Shaping a nanobody for a bacterial NTF2 family protein

A binder at this site has to cover nonpolar side chains that lie among charged and polar ones, and any polar group it shields from water needs a new partner. The target, a bacterial nuclear transport factor 2 (NTF2) family protein, presents this mixed surface across helices, loops and a stretch of strand. All structures and outcomes here come from computation, and none was measured in an experiment.

Target sequence: MQTTRDLTAIGETVHTYFEGMHLGDTARLRQAFHPQAFLFGYFNDAFCHDSLDAWMREVESTPKPAENGEPFDMRIVATDVTGRVATVKVAALYLGLRFTDYLTLAQFGERWQIVNKAYHHD

Starting nanobody: QVQLQESGGGLVQAGGSLRLSCAASGFTSDYYSNGWYRQAPGKEREFVAWISFTGSLYYADSVKGRFTISRDNAKNTVYLQMNSLKPEDTAVYYCARSDIEEAEISNYWGQGTQVTVSS

Predicted structure:
């Protein structure tokens, strides 16, 4: 019951992240992410490191995937929950690229938020 | 078996209206998002409208003010009300659904319904 409630809340947070990415909606992305979250990974073989605020500015300046004919094609590959923290592996089509994300989530009250995103694209 | 079935397409004169329906059957999730996409001959599929699992609404710029997405959860049906139709709206319209079941997210597409707007 507690584990089921946690998985549901995690799924809702990750889906909010997917919708925010697909629709270019920074308000939805800020609901999914903790304000102090960091993002890092590899884009075109370059290492990238961004605060949430820096990433939100990038999203606002980038064409929205939905408006460029991109289908909604994002899914959870694996979820591992221990206590009040979780790791979620994601496969996502974003800006024409196939990303793998490793999301770290933490629980704040009954909310789960993404505190870190590590990414790589094919 | 889960299924999305579009209906309500057809031939309409420019300036007219149509209402598309997307009936969902076999789905068990209480948490889902829905969308409409369209594809004209020789063109790429394009986004039309989306209603999130929280109820937030999104529209492509080309349809804002003319199209309305809505959802009747009791009937498991999503609608697209299309007003002030233009020949440029001619396309096959596809409904989309994204379900949340615990920490699983699953995506589904309908078979499409033809909308033809004559000038």
């Amino acid at each position: 019951m507690q584990t089921t409630r946690d998985l549901t809340a995690i799924g809702e947070t990750v889906h909010t992240y997917f919708e925010g990415m697909h629709l270019g909606d920074t308000a939805r992305l800020r609901q999914a992410f903790h304000p102090q979250a960091f993002l890092f990974g590899y884009f075109n073989d370059a290492f990238c490191h961004d605060s949430l605020d820096a990433w939100m500015r990038e999203v606002e300046s980038t064409p929205k995937p939905a408006e460029n004919g991109e289908p909604f094609d994002m899914r959870i590959v694996a979820t591992d929950v221990t206590g009040r923290v979780a790791t979620v592996k994601v496969a996502a089509l974003y800006l024409g690229l196939r990303f793998t994300d490793y999301l770290t989530l933490a629980q704040f009250g009954e909310r789960w938020q993404i505190v870190n995103k590590a990414y790589h694209h094919d | 078996q889960v299924q999305l079935q579009e209906s309500g397409g057809g031939l309409v004169q420019a300036g007219g209206s149509l209402r598309l329906s997307c009936a969902a059957s076999g789905f068990t999730s209480d948490y889902y998002s829905n969308g409409w996409y369209r594809q004209a001959p020789g063109k790429e599929r394009e986004f039309v409208a989306w209603i999130s699992f929280t109820g937030s609404l999104y529209y492509a710029d080309s349809v804002k003010g003319r199209f309305t997405i809505s959802r009747d959860n009791a009937k498991n049906t999503v609608y697209l009300q299309m007003n002030s139709l233009k020949p440029e709206d001619t396309a096959v319209y596809y409904c989309a659904r994204s379900d949340i079941e615990e920490a699983e997210i699953s995506n589904y597409w309908g078979q499409g319904t033809q909308v033809t707007v004559s000038s």

Residues are numbered sequentially along each chain, without an antibody numbering scheme. Every edit is to the nanobody, whose binding loops are CDR1, CDR2 and CDR3. Each trial is made from the best design so far, called the template, and compared with it.

1. Q: Tyr31 in CDR1 only grazes target Glu12, and Thr54 in CDR2 hydrogen-bonds to target Arg28. What do Y31I and T54D do together?

A: They bring a large predicted gain and enter the template. Ile31 brushes target Thr8 and Glu12, while Asp54 forms a salt bridge with Arg28. Elsewhere, binder Ser52 and Tyr58 gain hydrogen bonds to target Glu19 and Arg28, respectively, and binder Ile100 settles against Glu12. Charge pairing is the likeliest reason, though neither edit is tested alone.

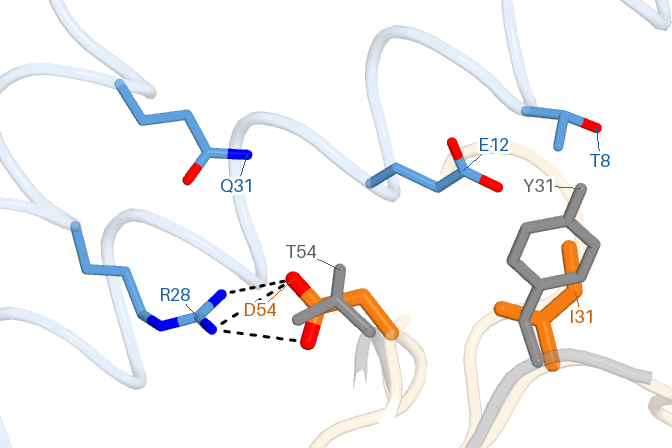
Y31I and T54D are shown near target Thr8, Glu12, Arg28 and Gln31, with old side chains gray, new ones orange and target residues blue. In every panel, a dashed line is a polar contact in that particular model; the text follows the consensus of the predictions, so the two can differ.

2. Q: Phe53 in CDR2 rests against target Glu12 and His15. How does F53H fare?

A: Predicted affinity falls, so Phe53 stays. His53 makes only glancing contact with target Glu12, His15, Thr16 and Glu19. The smaller, more polar ring probably covers this helix less well.

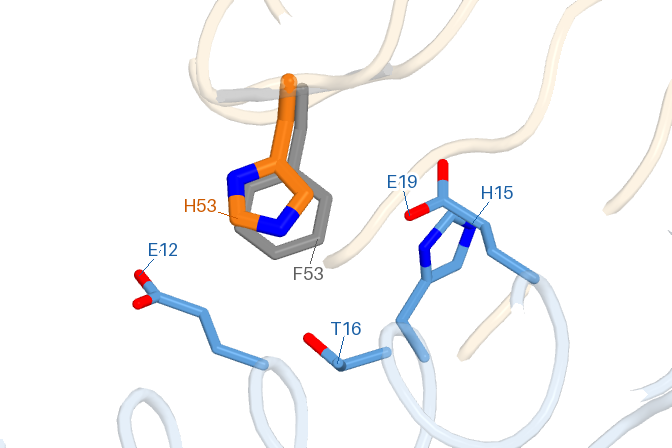
F53H is shown with target Glu12, His15, Thr16 and Glu19.

3. Q: Ser33 in CDR1 lies against target His15 and hydrogen-bonds to Glu19, while Ser98 in CDR3 skims target His15 and Phe72. What follows from S33N with S98A?

A: The result is a large predicted loss, and both serines stay. No reliable bound structure emerges, so the new contacts are unknown. Asparagine may crowd the space beside Glu19, or the hydroxyl of Ser98 may matter.

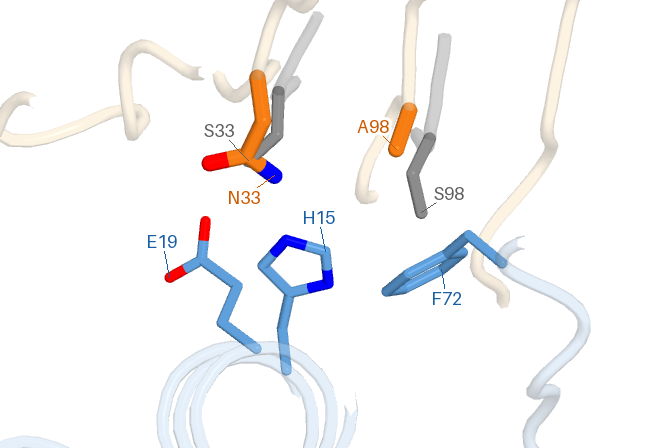
S33N and S98A are shown with target His15, Glu19 and Phe72.

4. Q: Tyr58 in CDR2 leans on target Leu23 and Asp25 and hydrogen-bonds to Asp25 and Arg28. What is the effect of Y58N?

A: The variant comes out far behind in the prediction and is set aside. Asn58 still reaches Leu23 and bonds to Asp25, but the bond to Arg28 goes, and binder Trp50 loses touch with target Phe72. A broad aromatic ring seems to give support that a short amide cannot.

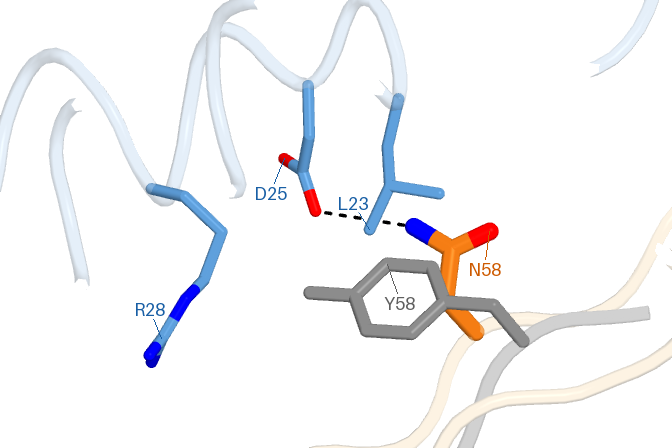
Y58N is shown with target Leu23, Asp25 and Arg28.

5. Q: Trp50 in CDR2 hydrogen-bonds to target Glu19 and presses against both that residue and target Phe72. What happens with W50A?

A: Predicted affinity falls steeply, and Trp50 is kept. Ala50 has no lasting contact with the target. Binder Ser33 also loses its bond to Glu19, and binder Trp109 parts from target Pro71. The indole likely supplies both a nonpolar surface and an NH donor while helping to position other contacts.

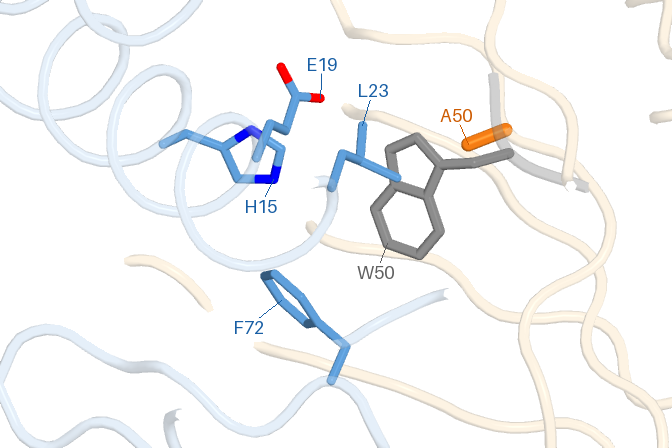
W50A is shown with target His15, Glu19, Leu23 and Phe72.

6. Q: In CDR2, Phe53 covers target Glu12 and His15, while Tyr59 has no persistent target contact. How do F53Y and Y59K compare with the template?

A: They produce a large predicted loss and are dropped. Neither new residue holds a contact, binder Trp50 no longer packs against target Glu19 or Phe72, and binder Trp109 leaves target Pro71. The added hydroxyl may not fit at position 53, or Lys59 may disturb the loop indirectly.

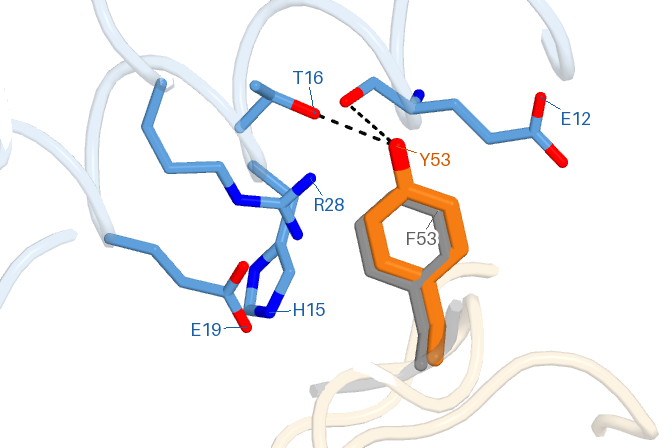
F53Y is shown with target Glu12, His15, Thr16, Glu19 and Arg28.

7. Q: Ser56 in CDR2 hydrogen-bonds to target Arg28, and nearby Tyr58 engages target Leu23, Asp25 and Arg28. What comes of S56M with Y58W?

A: The pair comes out ahead in the prediction and joins the template. Both new side chains lie against Arg28 in place of the former hydrogen bonds, and Trp58 retains the Leu23 contact and the bond to Asp25. With its charge already paired by binder Asp54, Arg28 may benefit from being covered. This trial does not separate the edits.

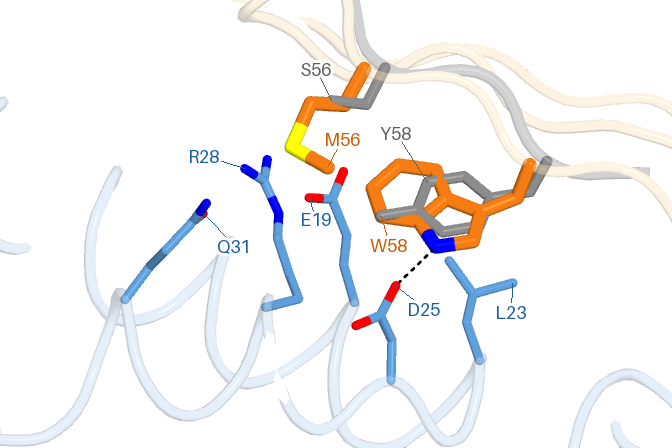
S56M and Y58W are shown with target Glu19, Leu23, Asp25, Arg28 and Gln31.

8. Q: Glu102 in CDR3 hydrogen-bonds to target Thr4 and touches both Thr4 and Leu7. What does E102G do?

A: Predicted affinity rises, and Gly102 is carried forward. It only brushes target Leu7, Thr8 and Gly11, so the contacts do not explain the gain. Glycine may ease a turn in the loop or avoid the cost of partly burying a charge.

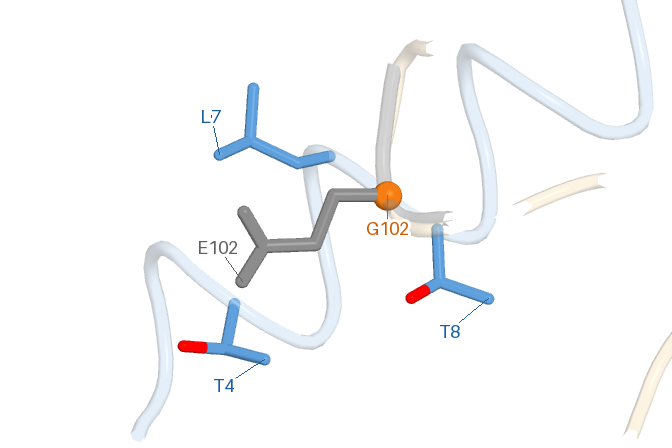
E102G is shown with target Thr4, Leu7 and Thr8.

9. Q: Asn107 in CDR3 sits against target Phe72 and hydrogen-bonds to the backbone of target Met74. Where does N107P leave the design?

A: The prediction is essentially unchanged, and the template keeps Asn107. Pro107 gives up that bond but meets target Phe72 and Arg75. Binder Ser98 gains packing against Phe72, and the backbones of binder Ala103 and Ile105 gain hydrogen bonds to target Thr79 and Ile76, respectively. Binder Ile100 loses contact with target Glu12. These changes plausibly cancel.

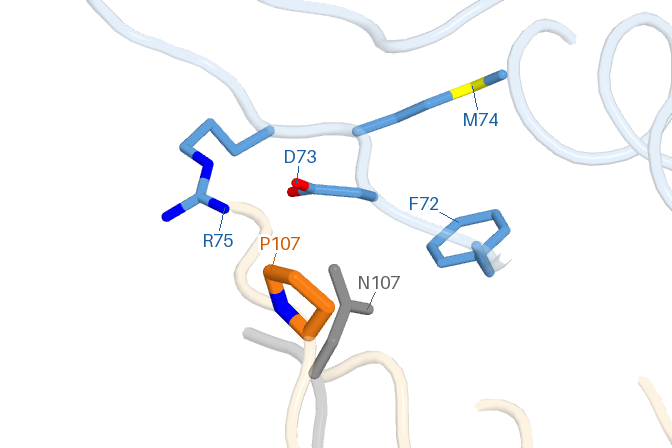
N107P is shown with target Phe72, Asp73, Met74 and Arg75.

10. Q: Ser52 in CDR2 hydrogen-bonds to target Glu19 and Arg28, while Gly102 in CDR3 skims target Leu7, Thr8 and Gly11. What results from S52P with G102T?

A: A large predicted loss leaves the template as it is. The variant cannot be placed on the target with confidence. Proline removes the bridging hydroxyl and restricts the backbone, which could account for this, although Thr102 may contribute.

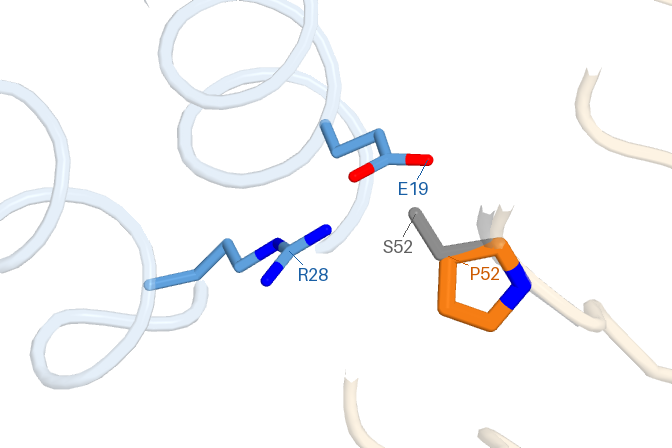
S52P is overlaid on the template's pose with target Glu19 and Arg28.

11. Q: Asp54 in CDR2 pairs with target Arg28, and Gly102 in CDR3 lightly touches target Leu7, Thr8 and Gly11. How do D54E and G102A fare?

A: They come out far behind in the prediction, and neither is kept. There is no dependable complex to inspect. Glutamate preserves the charge, but its extra carbon may misplace the salt bridge. Alternatively, alanine may hinder a loop shape open to glycine.

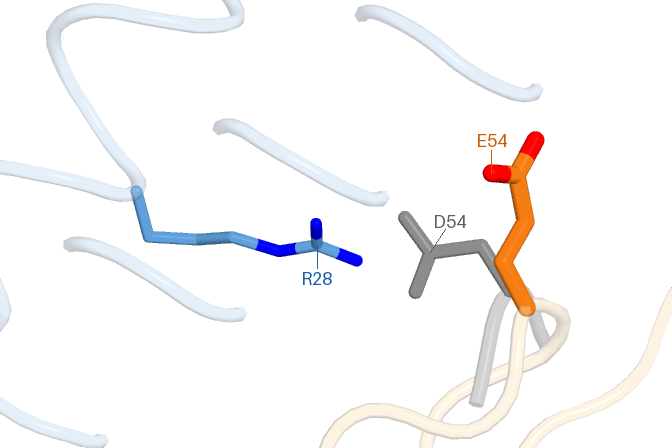
D54E is overlaid on the template's pose with target Arg28.

12. Q: Met56 in CDR2 lies along target Arg28. What is the effect of M56A?

A: Predicted affinity holds about level, and Met56 remains. Ala56 hardly reaches Arg28, so the long side chain appears dispensable. This suggests that Trp58 supplies most of the gain in trial 7.

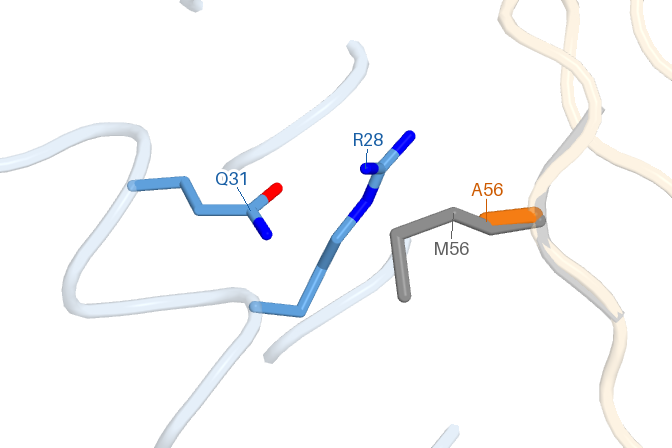
M56A is shown with target Arg28 and Gln31.

13. Q: Ser52 in CDR2 links target Glu19 and Arg28, while Glu104 in CDR3 grazes target Ile76. What happens with S52Y and E104P?

A: Predicted affinity falls sharply, and the template stands. The binding arrangement is too uncertain to assign contacts. Tyrosine may be too bulky for the serine's niche, and proline could distort CDR3, but their effects cannot be told apart.

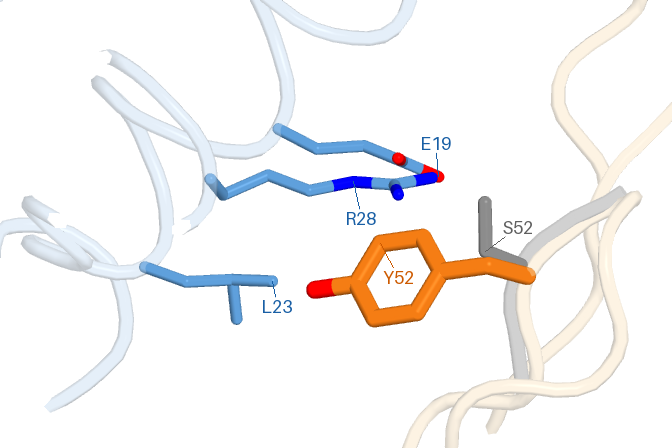
S52Y is overlaid on the template's pose with target Glu19, Leu23 and Arg28.

14. Q: Trp58 in CDR2 covers target Leu23 and Arg28 and bonds to Asp25, while Ile100 in CDR3 nestles against target Gly11, Glu12 and His15. What do W58Y and I100T do?

A: The predicted loss is large, and both edits are discarded. No trustworthy bound structure is obtained. Because earlier templates dock with Tyr58, suspicion falls more on Thr100, which is smaller and more polar than isoleucine and may fill the space over Gly11 poorly.

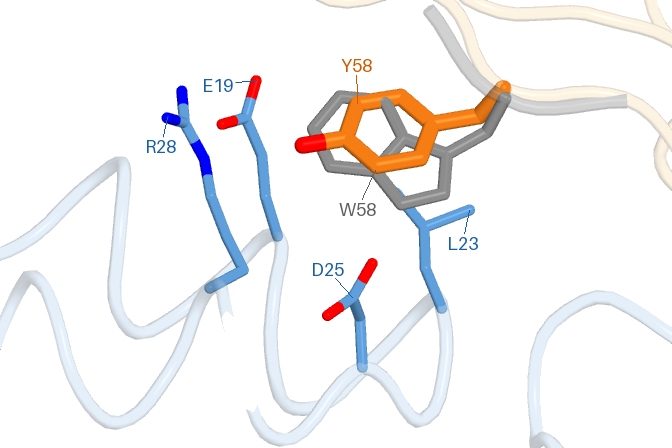
W58Y is overlaid on the template's pose with target Glu19, Leu23, Asp25 and Arg28.

15. Q: Ala103 in CDR3 touches target Leu7 and Thr79 and shares a backbone hydrogen bond with Leu7, while binder Trp58 meets target Leu23, Asp25 and Arg28. What follows from W58Y with A103M?

A: This variant comes out behind in the prediction and is not adopted. Tyr58 retains Leu23 and Asp25 but loses Arg28. Met103 reaches target Leu7, Ile10, Thr79 and Val81, yet the backbone bond disappears. Either loss could outweigh the added nonpolar contact.

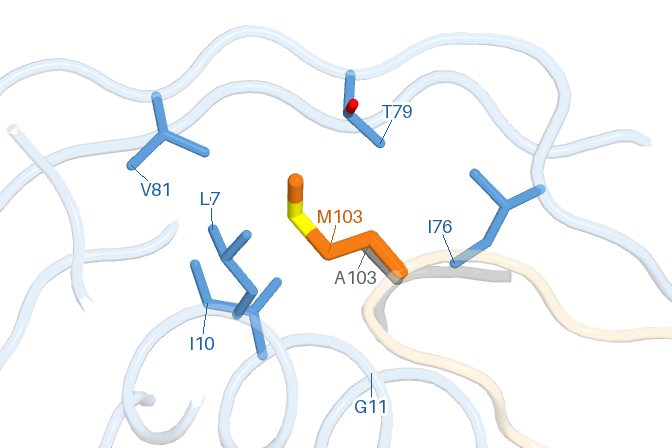
A103M is shown with target Leu7, Ile10, Gly11, Ile76, Thr79 and Val81.

The best design in the series is the template from trial 8, which carries Y31I, T54D, S56M, Y58W and E102G. It comes out far ahead of the start in the prediction, and its interface is modelled with confidence.

Final nanobody: QVQLQESGGGLVQAGGSLRLSCAASGFTSDIYSNGWYRQAPGKEREFVAWISFDGMLWYADSVKGRFTISRDNAKNTVYLQMNSLKPEDTAVYYCARSDIEGAEISNYWGQGTQVTVSS

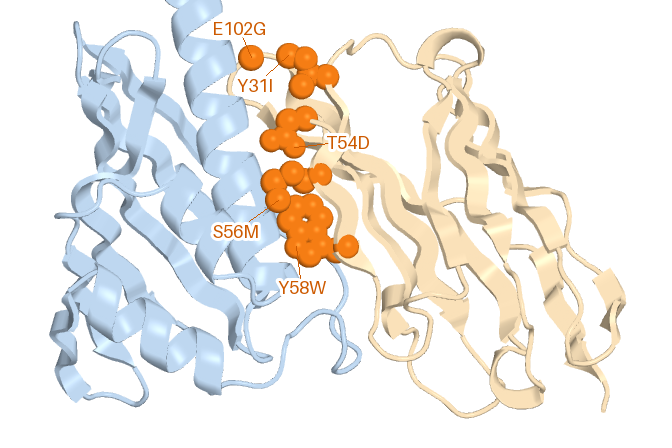
The whole final complex shows the target in pale blue, the binder in pale orange and the side chains that differ from the start as orange spheres.

The predictions favor a binder that surrounds target Glu19 and Arg28 with short polar partners and aromatic rings. On the binder, Ser33, Trp50 and Ser52 hydrogen-bond to the glutamate, and Asp54 pairs with the arginine. Phenylalanine is preferred at position 53 and a large aromatic, probably best tryptophan, at 58. Single edits support the rings at 50, 53 and 58, whereas the case for the short polar residues rests on paired edits.

In CDR3, the predictions favor glycine at 102. The modelled interface also uses nonpolar Ile100, Ala103 and Ile105, though the last is never varied. Binder position 56 tolerates alanine and 107 tolerates proline. The changes to avoid, by these predictions, are shrinking the aromatic rings or making them more polar and, less certainly, enlarging the short polar residues or trading a backbone hydrogen bond for bulk.